# Changing a minibinder against a Staphylococcus YolD-like family protein

Target sequence: MVLLNGVPFATIPEQYERLEQYIKDQTKIEKPILSQDQIEDINFRLSEKNSKSQKVEVQYFHDGHILSIYGSITKIDNWENTLYIKSHQNIISINLSNIYQID

Starting binder: GKIRALQVEPIDDDAEDPDDALYQMNMLHANGIISIRDYPLSELDAALREYLARATGPIEVVARTRNGRREITARALDVDVDD

The two are predicted to dock like this:
């Protein structure tokens, strides 16, 4: 028996459920279609955050879900249409066409 | 936004101080967005308290220690036993 803040709960493995399994049960959505105004806002905010070296929150479409990550822009590669975001020790690449919203 | 579920797992790093060891928090919001944030151990309890306070009802929390590091899963209970 293990206590969390004084509340007893089981520690046996079958009671631990990973969030990934829970998310698989959620309904997937189709990739959102953005208006021209939304696309222009994304481009403006990316340029602004990059030029000011500000951290950014990026919401993007991935495999039926909208993910939101937070980090620093390391590179915007217009040739490859890719945004690179560093979160601590990991660099995540996001295709610019999959971006849903910039903070 | 309200939180339906969250998970905390350690990130593999070489932190010299255990309080600096990083954990990744994945959060499923009520609007379907999945937020991903990293926290050092020193900030983890405050972040958990902040996000769990956003649940609007009973929430089940399961925690364990694996390889000396914390793992936490929390999710909203869908069953309403209100008379």
């Amino acid at each position: 028996m293990v206590l969390l803040n004084g509340v007893p709960f089981a520690t046996i493995p079958e009671q631990y459920e990973r969030l990934e399994q829970y998310i698989k049960d959620q309904t997937k959505i189709e990739k959102p279609i953005l208006s021209q105004d939304q696309i222009e806002d994304i481009n403006f905010r990316l340029s602004e955050k990059n030029s000011k070296s500000q951290k950014v929150e990026v919401q993007y479409f991935h495999d039926g879900h909208i993910l939101s990550i937070y980090g620093s822009i390391t590179k915007i590669d217009n040739w490859e249409n890719t945004l690179y975001i560093k979160s601590h020790q990991n660099i995540i690449s996001i295709n610019l066409s999959n971006i849903y919203q910039i903070d | 936004g309200k939180i339906r579920a969250l998970q905390v797992e350690p990130i593999d790093d070489d932190a010299e101080d255990p309080d600096d060891a990083l954990y990744q928090m994945n959060m499923l919001h009520a609007n379907g967005i999945i937020s991903i944030r990293d926290y050092p151990l020193s900030e983890l309890d405050a972040a958990l308290r902040e996000y769990l306070a956003r649940a609007t009802g009973p929430i089940e929390v399961v925690a364990r220690t694996r390889n000396g590091r914390r793992e936490i899963t929390a999710r909203a209970l869908d069953v309403d036993v209100d008379d």

All structures and binding outcomes here are computed predictions, not measurements.

## 1. V62F

Q: Binder V62, in strand 4, packs against target Y16. Could V62F give a tighter predicted hold than the reference, the best design so far?

A: No, a much looser one, with no reliable pose. The ring may be too bulky here. The starting binder remains the reference.

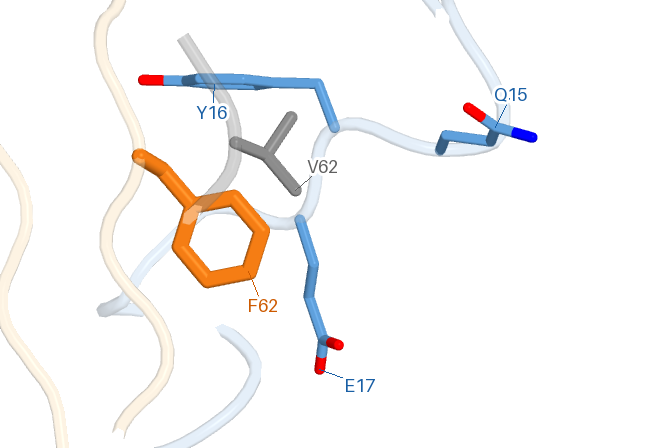
V62F overlaid on the earlier pose, with the old side chain gray, the new one orange and target Q15, Y16 and E17 blue. Only one of the repeated predictions is pictured each time, with dashes for its possible hydrogen bonds; some don't hold up in repeat predictions, and the text doesn't count them.

## 2. I59V

Q: Binder I59, in strand 4, has no steady target contact. Is I59V expected to increase affinity?

A: No, a large decrease is expected, and the pose becomes uncertain. Contacts do not explain this; the lost methyl group may support the binder's fold.

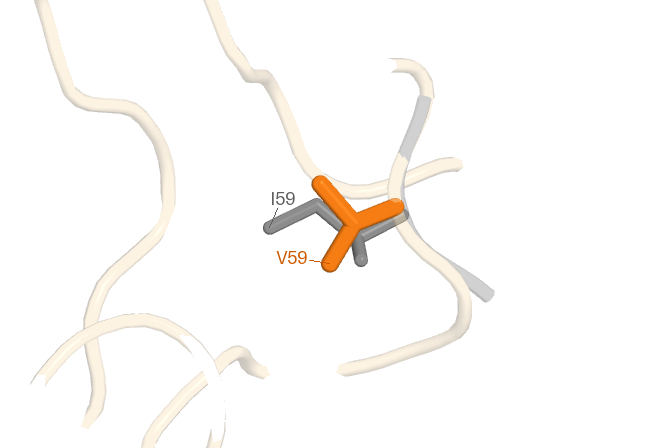
I59V overlaid on the earlier pose, with no target residue close enough to draw.

## 3. R4K, L22F and E71F

Q: Binder R4 (strand 1) has no steady partner, L22 (strand 2) meets target H88, and E71 (strand 5) meets target Y16. What is the predicted binding consequence of R4K, L22F and E71F together?

A: Decline. No dependable pose emerges, and no single change can be blamed.

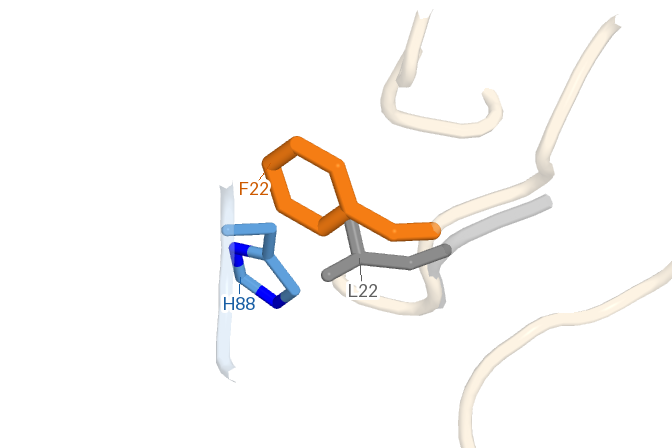
L22F beside target H88.

## 4. I34N

Q: Binder I34, in strand 3, packs against target I23, H65 and L67 and pairs its backbone with target I66 and S68. May I ask whether I34N is bad news for predicted binding?

A: Yes, very bad news. The complex is no longer convincingly modelled, probably because a polar amide suits this largely hydrophobic patch poorly.

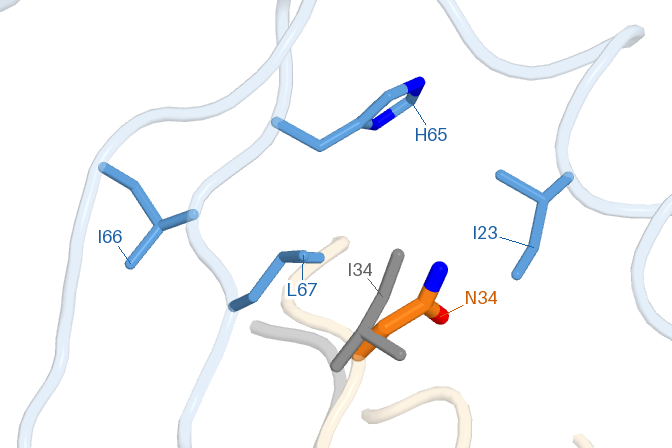
I34N overlaid on the earlier pose, near target I23, H65, I66 and L67.

## 5. R75L

Q: Binder R75, in strand 5, forms a salt bridge with target E17. Would dropping R75L from the panel mean missing a better binder?

A: No, predicted binding declines and the pose is uncertain. Leucine lacks arginine's charge and reach, either of which may matter.

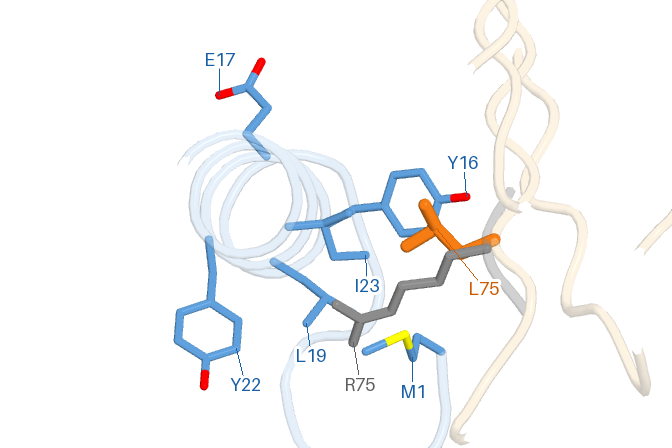
R75L near target Y16, E17, L19 and Y22.

## 6. V61N

Q: Binder V61, in strand 4, only grazes target L4 and F9. Could V61N tighten the predicted hold?

A: No, it loosens greatly, leaving no trustworthy pose. Such faint contacts explain little, but asparagine favors strands less than valine does and may unsettle the sheet.

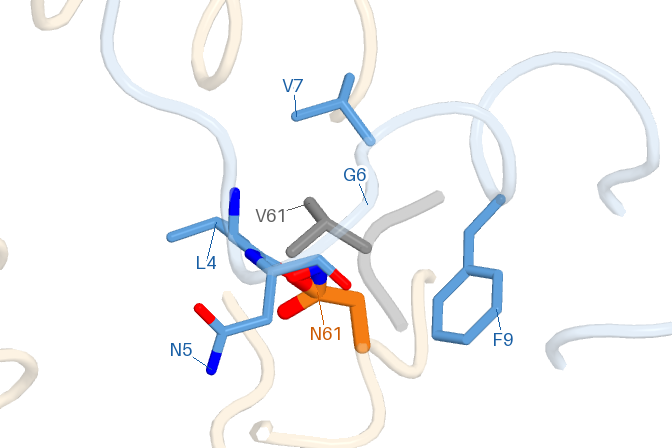
V61N near target L4, V7 and F9.

## 7. L22F, M27I and E71F

Q: Binder L22 touches target H88, M27 (strand 2) has no steady partner, and E71 touches target Y16. Are L22F, M27I and E71F together expected to increase affinity?

A: Yes, an increase is expected, and this variant becomes the reference. F22 keeps the H88 contact, I27 has no steady partner, and F71 packs against target I12, P13 and Y16. The pose shifts: binder D13 meets target Q89, binder R70 meets target F9, and binder R37 hydrogen-bonds to target S68. Broader nonpolar packing may help, but this variant cannot apportion the credit.

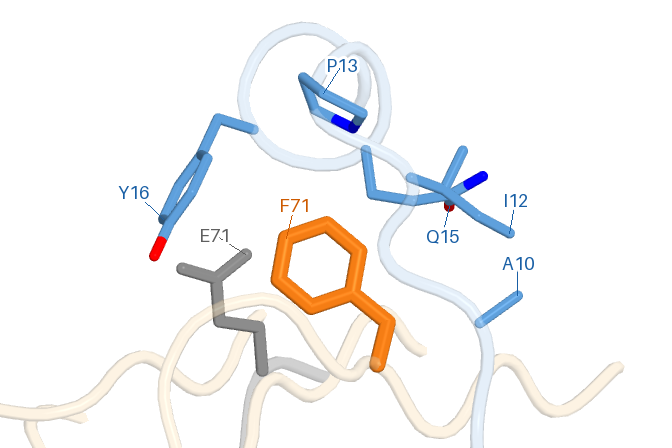
E71F near target I12, P13 and Y16, with the old binder overlaid on the new pose.

## 8. F22L

Q: Binder F22 rests against target H88. What does reverting it with F22L do to predicted binding?

A: Decline. The drop is large, and the pose is no longer reliable. F22 therefore matters in this background and stays, perhaps because its flat ring fits histidine better than leucine does.

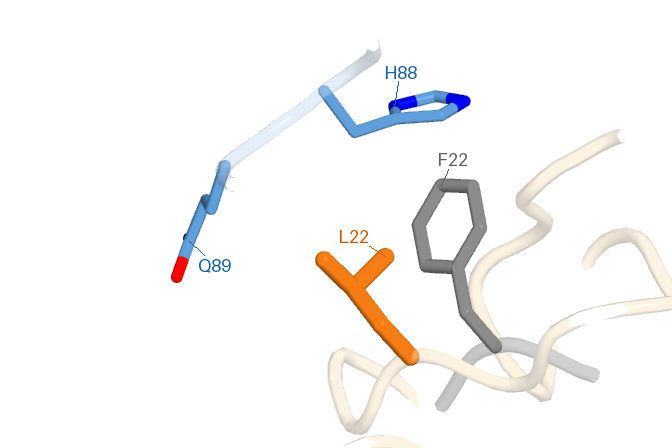
F22L beside target H88 and Q89.

## 9. A5V, G32S and I33T

Q: Binder A5 (strand 1) brushes target L19 and Y22. In strand 3, G32 brushes target Q26 and I66, while I33 packs on I66. Are A5V, G32S and I33T together bad news for predicted binding?

A: Yes, very bad news, with no dependable pose. Crowding at 5 or 32, or lost hydrophobic packing at 33, could each be responsible.

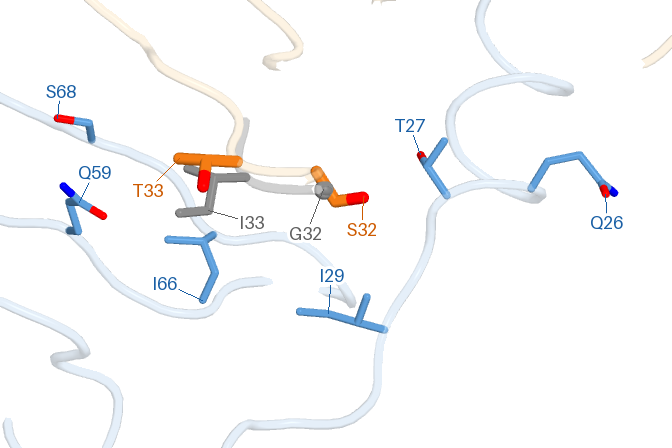
G32S and I33T near target Q26, I66 and S68.

## 10. E60D

Q: Binder E60, in strand 4, forms a salt bridge with target R18. Would leaving out E60D mean missing a better binder?

A: No, predicted binding declines. D60 packs against target L19 instead, and the pose shifts. Binder I36 gains contact with target L67, but binder Q7, L28 and R37 lose their packing on target L19, packing on Y22 and hydrogen bond to S68, respectively. Aspartate keeps the charge but is probably too short for the bridge.

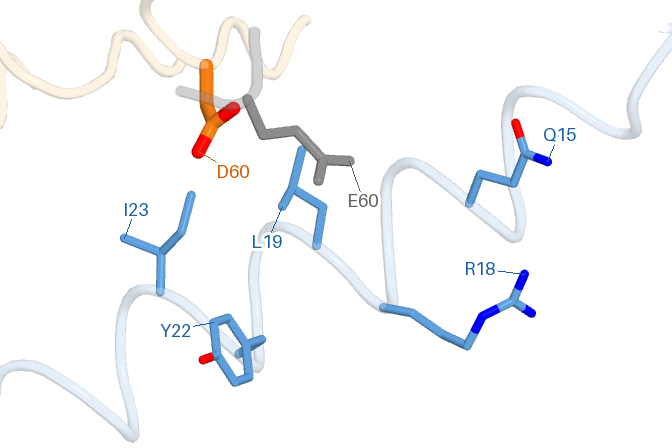
E60D near target R18, L19 and Y22.

## 11. S35N

Q: Binder S35, in strand 3, lightly touches target S68. Could S35N give a tighter predicted hold?

A: No, a far looser one, without a credible pose. That faint contact explains little, though the larger amide may disturb the neighboring backbone pairing.

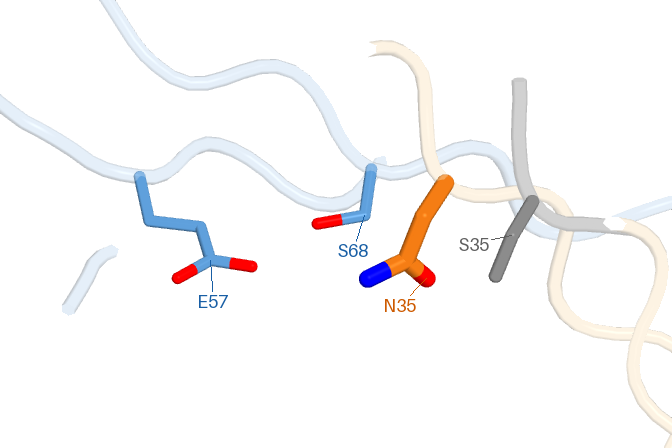
S35N near target E57 and S68.

## 12. I36S

Q: Binder I36, in strand 3, pairs its backbone with target S68 and packs on target I69. Is I36S expected to increase affinity?

A: No, a large decrease is expected, and the placement becomes uncertain. Serine can make the same backbone bonds, so the likely loss is isoleucine's hydrophobic bulk and preference for strands.

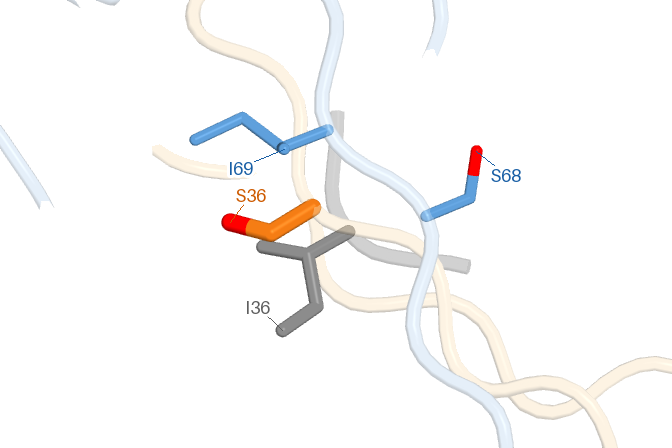
I36S beside target S68 and I69.

## 13. R4K

Q: Binder R4 has no steady target contact. What is the predicted binding consequence of R4K alone?

A: Improvement. This variant becomes the reference. K4 just reaches target Q26, while a shift in pose removes the contacts of binder D13 and R70 with target Q89 and F9. These contacts do not readily explain the gain.

The sequence now differs from variant 3 only by M27I, so I27 matters in this combination, perhaps by steadying strand 2.

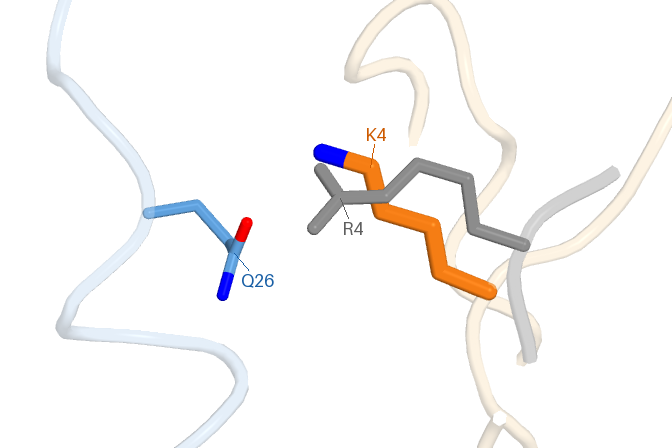
R4K beside target Q26.

## 14. N26I

Q: Binder N26, in strand 2, has no steady target partner. Is N26I bad news for predicted binding?

A: No, it is good news, and this variant becomes the reference. I26 only skims target I23, so the gain may owe more to isoleucine's preference for strands than to direct contact.

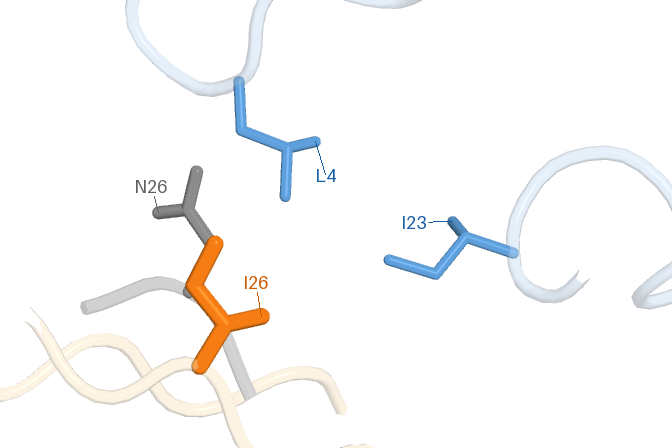
N26I near target L4 and I23.

## 15. L6F, Q7M and R75N

Q: In strand 1, binder L6 grazes target L19, while Q7 packs on target R18 and L19 and hydrogen-bonds to the L19 backbone. Binder R75 now lies against target L19 and Y22. Would skipping the variant with L6F, Q7M and R75N mean missing a better binder?

A: No, predicted binding falls sharply. F6 and N75 have no steady partners, and M7 packs on target Y22. The pose shifts, parting binder E9 from target R18 and binder F71 and T73 from target Y16. Losing glutamine's hydrogen bond or arginine's reach may contribute, but neither is isolated.

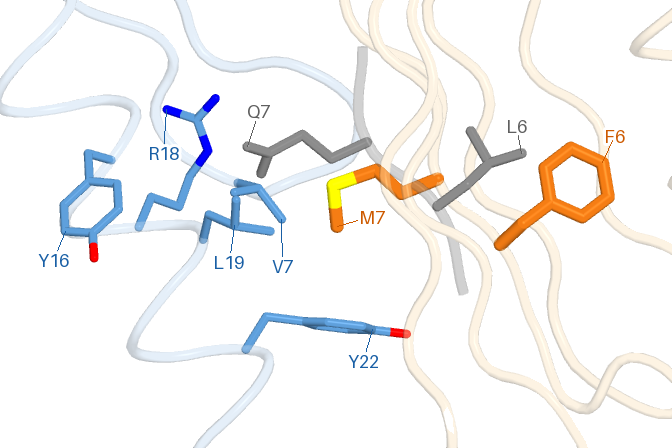
L6F and Q7M near target R18, L19 and Y22.

## 16. D38N

Q: Binder D38, in strand 3, hydrogen-bonds to target S87 and packs against target H88. Could D38N tighten the predicted hold?

A: No, it becomes much looser, with no reliable pose. The two side chains are similar in size, suggesting that the carboxylate's charge or acceptor strength matters.

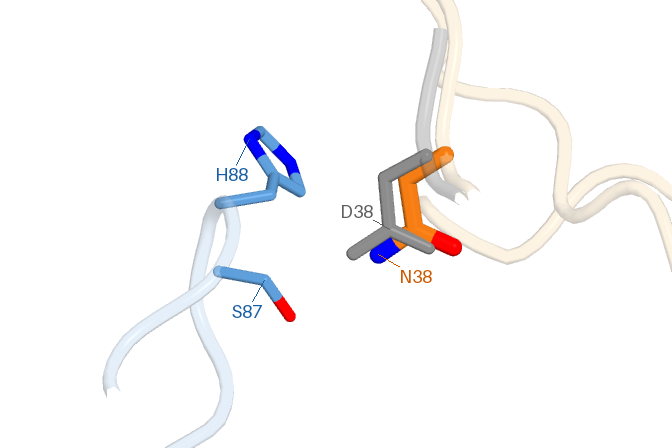
D38N overlaid on the earlier pose, beside target S87 and H88.

## The resulting design

Variant 14 is the best overall, carrying R4K, L22F, N26I, M27I and E71F. Its interface is confidently modelled, and its predicted binding is far better than the starting binder's.

Final binder: GKIKALQVEPIDDDAEDPDDAFYQMIILHANGIISIRDYPLSELDAALREYLARATGPIEVVARTRNGRRFITARALDVDVDD

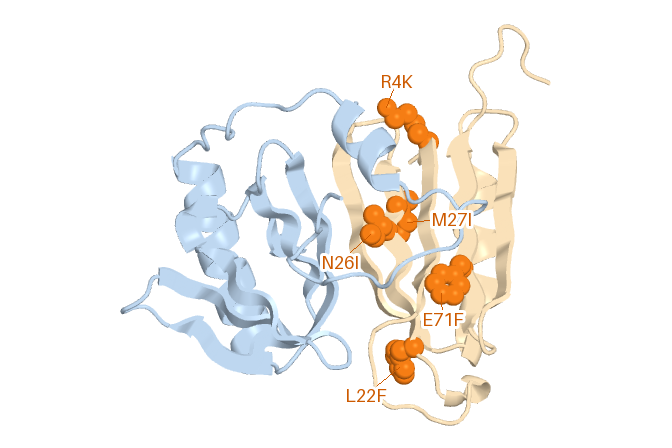
The final complex, with the target pale blue, the binder pale orange and the changed side chains as orange spheres.

## What this target wants

The predictions favor a binder strand paired with target I66 and S68, with hydrophobic side chains at binder 34 and 36 and a small serine between them. Binder I33 packs on target I66, while binder R37 bridges to target E57 and hydrogen-bonds to S68. Near target S87 and H88, aspartate is favored at binder 38 and phenylalanine at 22.

Along target Y16 to Q26, the best model mixes packing with polar contacts. Binder F71 and T73 cover Y16, and the long R75 lies on L19 and Y22. Binder Q7 hydrogen-bonds to the L19 backbone, E9 bridges to R18, and K4 hydrogen-bonds to Q26. Most of these positions were not changed singly, so their preferences are less certain.

The predictions also favor isoleucine at binder 26, 27 and 59 and valine at 61, despite little target contact. They argue against polar replacements at 34, 36 and 61, extra bulk at 35 or 62, a shorter acid at 60, leucine at 75 and a neutral amide at 38.